The target was a bacterial KTSC domain-containing protein: MEQYANLNGHSGVMRYEISEDAIEIIFNDRSTYLYNAEKPGVKAVAEMQRLARIGMGLETYIQRHVRSDYFRKIR

The starting binder was an antibody Fv: VH: QVQLVQSGAEVKKPGASVKVSCKASGYTFTKFGIHWVRQAPGQGLEWMGRISIRSGDTKYAPRLQDRVTMTRDTSTSTVYMELSSLRSEDTAVYYCARYHLFSLDYWGQGTTVTVSS VL: DVVMTQSPLSLPVTLGQPASISCKSSQSLLYHDEIYLLNWFQQRPGQSPRRLIYWASLRDSGVPDRFSGSGSGTDFTLKISRVEAEDVGVYYCMQSLQAPYTFGQGTRLEIK

Predicted starting complex, target first:
Amino acid sequence: MEQYANLNGHSGVMRYEISEDAIEIIFNDRSTYLYNAEKPGVKAVAEMQRLARIGMGLETYIQRHVRSDYFRKIR
Amino acid sequence: QVQLVQSGAEVKKPGASVKVSCKASGYTFTKFGIHWVRQAPGQGLEWMGRISIRSGDTKYAPRLQDRVTMTRDTSTSTVYMELSSLRSEDTAVYYCARYHLFSLDYWGQGTTVTVSS
Amino acid sequence: DVVMTQSPLSLPVTLGQPASISCKSSQSLLYHDEIYLLNWFQQRPGQSPRRLIYWASLRDSGVPDRFSGSGSGTDFTLKISRVEAEDVGVYYCMQSLQAPYTFGQGTRLEIK
């Protein structure tokens, strides 16, 4: 798990883990979601991975383009 | 920094086997598969196969399927490619590469294998 | 197997001028949502391949913006807007839609 830089200081994203075709995200309320090529799809996953590495815009992207289309809620 | 560091050059005789290692660092090893690609002297690139690190599952190029074996050791973050029944045409530089988003994003430095009588 | 054909195989270019490399596949490389699984690699003399472009048009991190990829279906192009001395090497396209992954023959770019 890597720390989300949270460059704006207002994101609820805390940590993330990037894999070859997926991203796992831990939010500040301790909820954890898995996003993969099946849900929401590889195009969205690639953008989420890019934004995670940047440390800005990830939560906004999820809210606008992914919403509840996660593959699995882990916690 | 993502790095893939391969074992050193090998000189082999026809009929022998070679086992090349690829040690990964700078990322979570089990989250990305590893592919192997070789390049004969003065030639282009040939895909040999891949291994899923998480599951250990493999897929090999049909031309090599009966001679190649790929394994991994998660305790050392290392992948191995073994090629048996070596022939002179197996003389090549062998590369490992990391699989990411249907592509090969980071490559090892290459391992020269020379097969000569 | 998917056959990948590059042209030209040898590409002498004057410094500062554009360069263009074609890659054609024997079948469509379409995956989903207009994603084409076509990759471009650069191999400088004596070095390992380096990814430049994936998904036909996405530039990898740290790749100068003078490199661009385009194309769809079976026809793909790598362009260098202004060739620099460090661009000397061999360029390969690769399809990653289905195993075995296959490469073009390579295009040798050299400064004339």

The site had two parts. One was an acidic stretch, where the target's strand Glu17–Ser19 ran into a loop bearing Glu20 and Asp21. The other centered on the helical residues Val42, Lys43, Ala46, Gln49 and Arg53. VH surrounded Glu20 with CDR-H1 and CDR-H3, while VL lay against Val42 and its neighbors.

Binder residues are marked VH or VL and numbered sequentially along each chain; unmarked residues belong to the target. All structures and binding outcomes here are predictions drawn from modeled interfaces, not measurements.

## Trial 1: VH Leu101Thr

In the starting Fv, the first working design, VH Leu101 rested against Ala46 and shared a backbone hydrogen bond with Glu20. Threonine was predicted to destabilize the complex severely and was dropped. The variant could not be placed reliably, so the cause is uncertain, but a short, polar side chain may have covered Ala46 poorly.

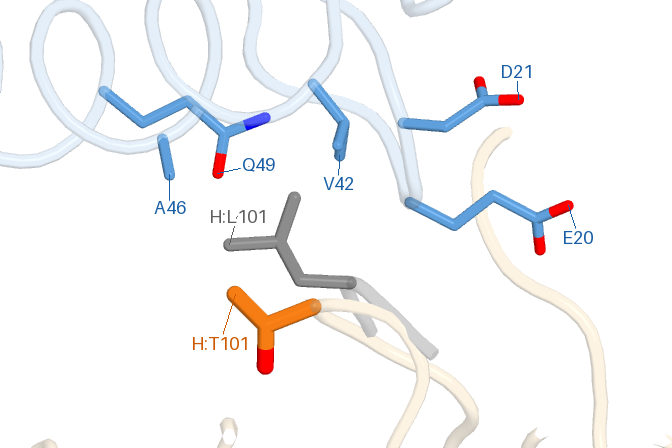
VH Leu101Thr laid onto the earlier pose, with the old side chain gray, the new one orange, and target residues including Glu20 and Ala46 blue. The close-ups each come from a single predicted structure, whose polar contacts are dashed; some don't hold up in repeat predictions, and the text doesn't count them.

## Trial 2: VH His100Leu and VH Leu101Tyr

This pair replaced the same leucine along with VH His100, which touched Glu20 and hydrogen-bonded to Gln49. Computed binding fell steeply, and neither substitution was kept. No dependable binding geometry emerged. Tyrosine may have been too bulky, but its effect could not be separated from that of losing the histidine.

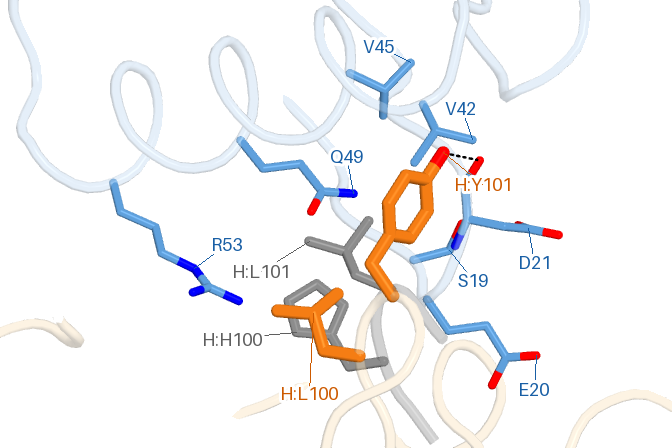
VH His100Leu and VH Leu101Tyr near the target's Glu20, Val42 and Gln49.

## Trial 3: VH His100Met

Here VH His100 alone, with its Glu20 contact and Gln49 hydrogen bond, gave way to methionine. The calculation favored the substitution, and it entered the working design. Methionine only grazed Ile18, Ser19, Glu20, Gln49 and Arg53, but VH Arg98 no longer sat close to Arg53. Relief of that repulsion between positive charges may have outweighed the lost hydrogen bond.

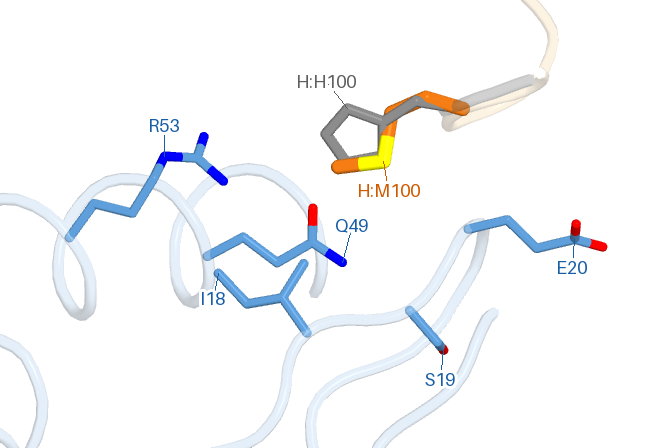
VH His100Met among the target's Glu20, Gln49 and Arg53.

## Trial 4: VH Phe32Met

The ring of VH Phe32, in CDR-H1, lay across Ile18, Ser19 and Glu20. Methionine left computed binding essentially unchanged, so phenylalanine stayed. The new side chain covered the same residues, suggesting that nonpolar bulk mattered more than aromaticity. Elsewhere, VH Met100 settled against Ser19, while VH Arg98 again approached Arg53.

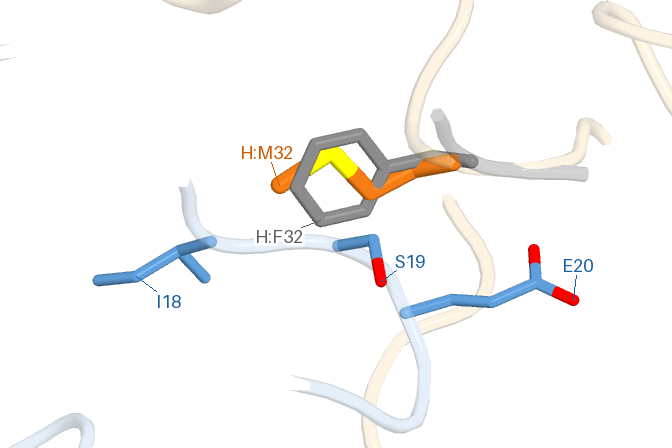
VH Phe32Met beside the target's Ile18, Ser19 and Glu20.

## Trial 5: VH Lys31Asn and VL Ile35Ala

VH Lys31 touched Glu17 and Ser19 and bonded to Glu20 backbone to backbone, while VL Ile35 leaned on Lys43. Together, the substitutions were predicted to strengthen binding, and both were carried forward.

The asparagine kept the Ser19 and Glu20 contacts and added hydrogen bonds to Glu17 and the Ile18 backbone, as suits a short amide beside a strand. The alanine made no lasting contact, and VL Asp33 left Lys43, but VL Glu34 now met Gly41 and Val42, hydrogen-bonding to the latter's backbone. Either rearrangement could have supplied the gain.

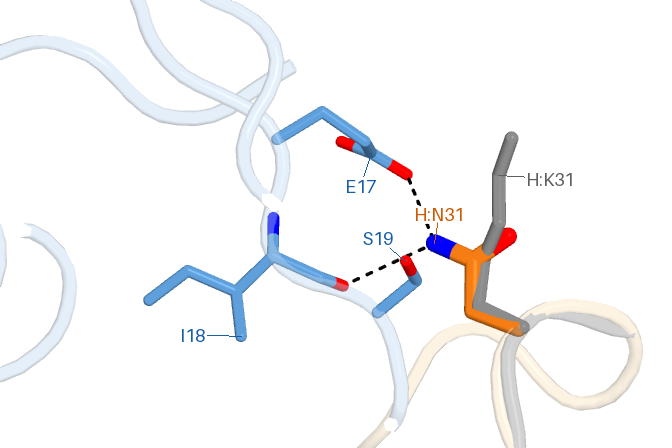
VH Lys31Asn beside the target's Glu17, Ile18 and Ser19.

## Trial 6: VH Asn31Lys and VH Met100Gln

Lysine returned in place of the strand-bonded VH Asn31, and glutamine replaced VH Met100, which by now rested on Glu20. The variant was expected to be a much weaker binder and was set aside. The hydrogen bonds to Glu17 and Ile18 disappeared, as did one from the VL Glu34 backbone to Lys43. Glutamine bonded to Gln49, as histidine had, but this apparently could not compensate.

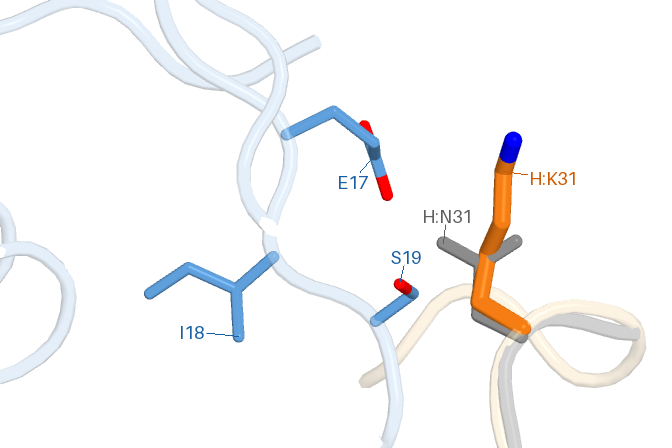
VH Asn31Lys with the target's Glu17, Ile18 and Ser19.

## Trial 7: VL Glu34Gln

VL Glu34, in CDR-L1, lay along Gly41, Val42 and Lys43 and hydrogen-bonded to the backbone of the last two. The calculation was indifferent to glutamine, and glutamate was retained. Although it packed less extensively, the amide kept those bonds to the target backbone. Hydrogen bonding therefore seemed more important here than negative charge.

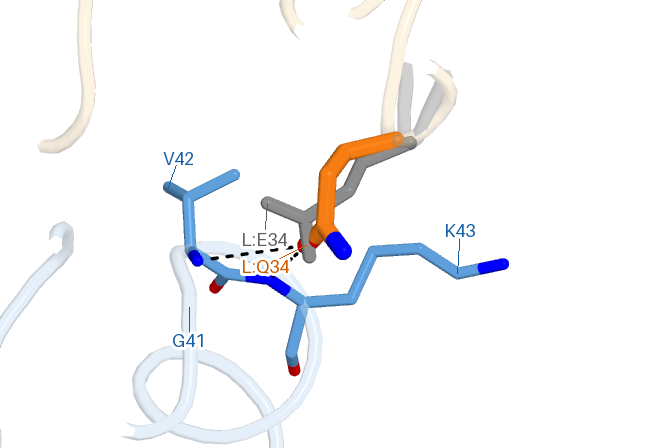
VL Glu34Gln next to the target's Gly41, Val42 and Lys43.

## Trial 8: VH Phe32Ala and VL Tyr31Phe

VH Phe32 covered Ile18 through Glu20, and VL Tyr31 touched Val42. The pair was strongly disfavored by the calculation and discarded. Alanine scarcely reached Glu20, and VL Phe31 shifted to Ala37. VH Asn31 lost its bonds to Glu17 and Ile18, while VH Arg54 formed a salt bridge with Glu17 and VH Thr28 bonded to Glu2. Removing the ring plausibly unseated CDR-H1, though the VL substitution may have contributed.

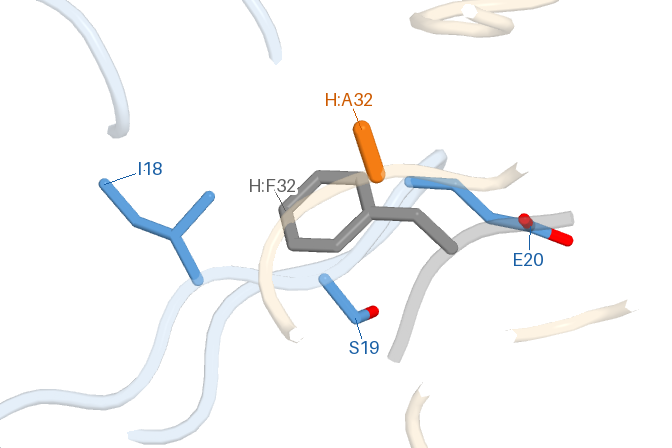
VH Phe32Ala opposite the target's Ile18, Ser19 and Glu20.

## Trial 9: VH Asn31Gln

This substitution lengthened the side chain bonded to Glu17 and the Ile18 backbone by one methylene. Computed binding went down, and asparagine remained. Glutamine touched Glu17 and Ser19 and preserved the backbone bond to Glu20, but the other hydrogen bonds were gone. The amide probably had to sit at a particular distance from the binder's backbone.

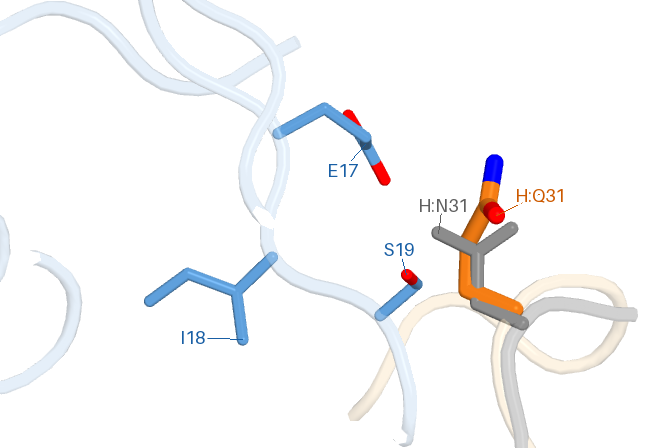
VH Asn31Gln alongside the target's Glu17, Ile18 and Ser19.

## Trial 10: VH Tyr99Leu and VH Met100Phe

Both of the outgoing CDR-H3 residues pressed against Glu20. Their replacement was predicted to weaken binding greatly and was not adopted. Leucine still touched Glu20, but phenylalanine lay against Ile18, Gln49 and Arg53 instead, and the VL Glu34 backbone lost its bond to Lys43. A rigid ring may have fitted less well than flexible methionine, although neither substitution was tested alone.

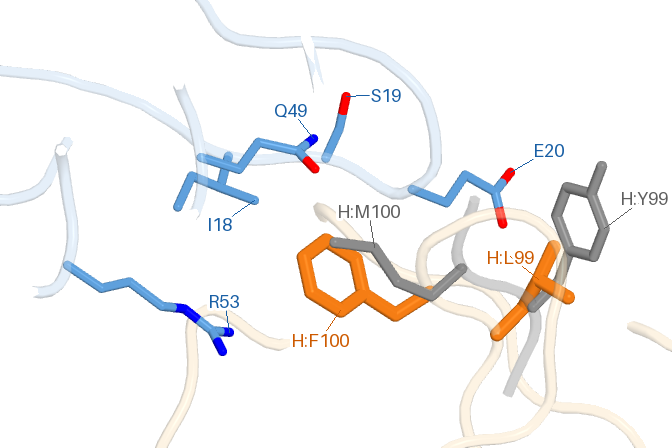
VH Tyr99Leu and VH Met100Phe near the target's Ile18, Glu20, Gln49 and Arg53.

## Trial 11: VH Phe32Lys

Lysine took the place of the ring spanning Ile18, Ser19 and Glu20. It was predicted to destabilize the complex sharply, and the working design stood. There was no trustworthy model of the contacts. Since the similarly long methionine had been tolerated, the cost of partly burying a charge was a plausible cause.

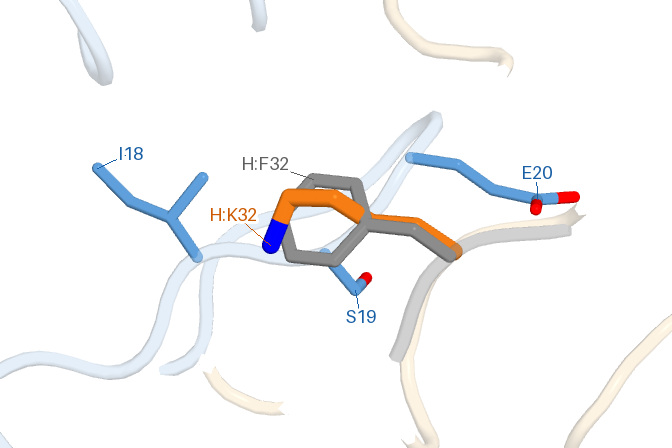
VH Phe32Lys laid onto the earlier pose, with the target's Ile18, Ser19 and Glu20.

## Trial 12: VH Tyr99Lys

Lysine replaced the CDR-H3 tyrosine that rested against Glu20. Computed binding went up, and the substitution joined the working design. The new side chain preserved the packing and added a salt bridge to Glu20. Its aliphatic stem likely stood in for the ring while bringing a positive charge to the carboxylate.

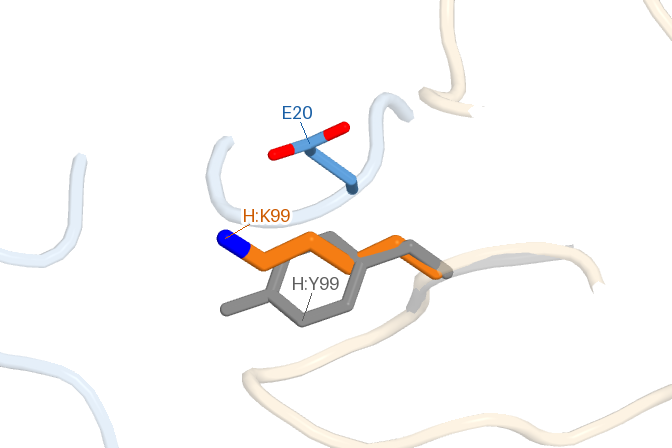
VH Tyr99Lys beside the target's Glu20.

## Trial 13: VH Phe102Tyr

A hydroxyl was added to VH Phe102, whose ring contacted Ala37 and Val42. Predicted binding held about level, and phenylalanine was kept. Tyrosine stayed on Val42 and exchanged Ala37 for Asp21, while VL His32 took up contact with Ala37. Keeping a ring against Val42 appeared to be sufficient.

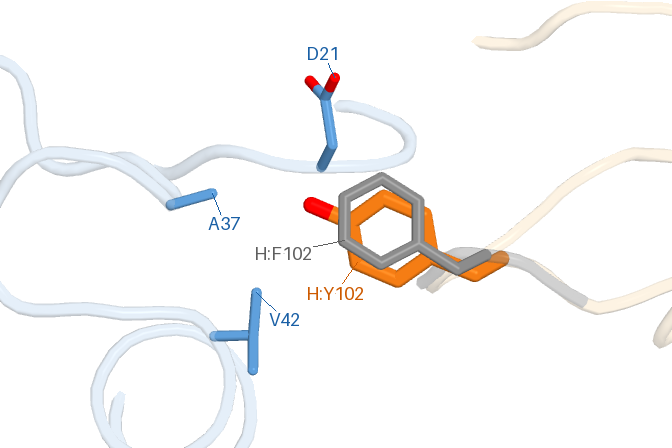
VH Phe102Tyr among the target's Asp21, Ala37 and Val42.

## Trial 14: VH Asn31Glu

A carboxylate replaced the amide that bonded to Glu17 and the Ile18 backbone. The calculation heavily disfavored this variant, and it was dropped. Its position on the target remained unresolved, but glutamate's side chain cannot ordinarily donate hydrogen bonds and would probably be repelled by Glu17.

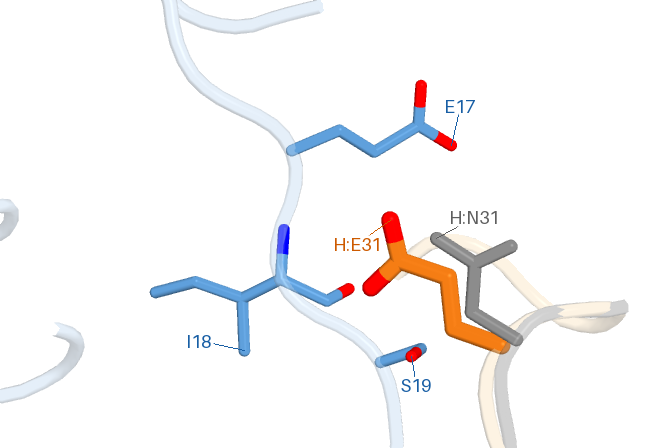
VH Asn31Glu laid onto the earlier pose, with the target's Glu17, Ile18 and Ser19.

## Trial 15: VH Phe102Asn

Asparagine replaced the ring lying against Ala37 and Val42. The variant was expected to be a weaker binder and was not kept. The small, polar side chain found no persistent partner, presumably leaving this nonpolar patch less well covered.

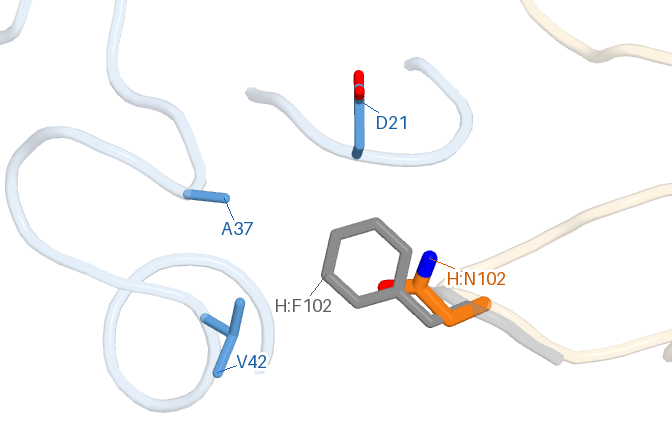
VH Phe102Asn near the target's Asp21, Ala37 and Val42.

## The resulting design

The best design combined VH Lys31Asn, VH Tyr99Lys, VH His100Met and VL Ile35Ala: VH: QVQLVQSGAEVKKPGASVKVSCKASGYTFTNFGIHWVRQAPGQGLEWMGRISIRSGDTKYAPRLQDRVTMTRDTSTSTVYMELSSLRSEDTAVYYCARKMLFSLDYWGQGTTVTVSS VL: DVVMTQSPLSLPVTLGQPASISCKSSQSLLYHDEAYLLNWFQQRPGQSPRRLIYWASLRDSGVPDRFSGSGSGTDFTLKISRVEAEDVGVYYCMQSLQAPYTFGQGTRLEIK

It was predicted to bind far more strongly than the starting Fv, and its interface was modeled with confidence.

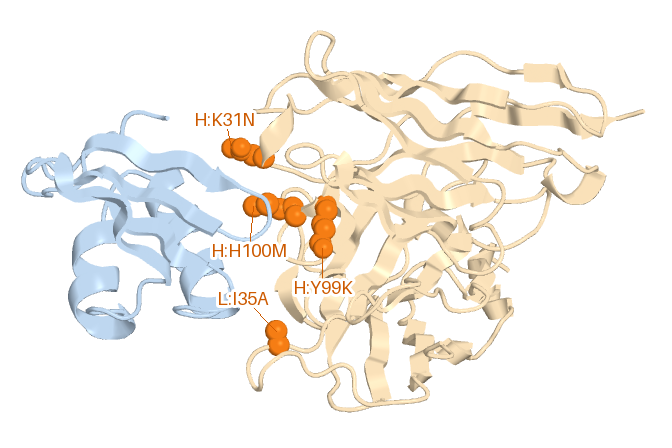
The whole final complex, with the target pale blue, the binder pale orange, and side chains that differ from the start as orange spheres.

The predictions favored a binder that enclosed Glu20, with backbone hydrogen bonds from VH Asn31, VH Gly33 and VH Leu101 and a salt bridge from VH Lys99. Along the strand, they favored a short amide at VH 31 and a large nonpolar side chain at VH 32. Flexible methionine fared best at VH 100, and leucine against Ala46 at VH 101. Around Val42, the preferred arrangement had an aromatic ring at VH 102 and a hydrogen-bonding glutamate or glutamine at VL 34, with VL Tyr31 and the unvaried VL Trp55 completing the contact.

The calculations disfavored a longer or acidic residue at VH 31, lysine at VH 32, and small polar residues at VH 101 or VH 102. Even on this acidic site, added positive charge was predicted to help only where it could pair directly with a carboxylate.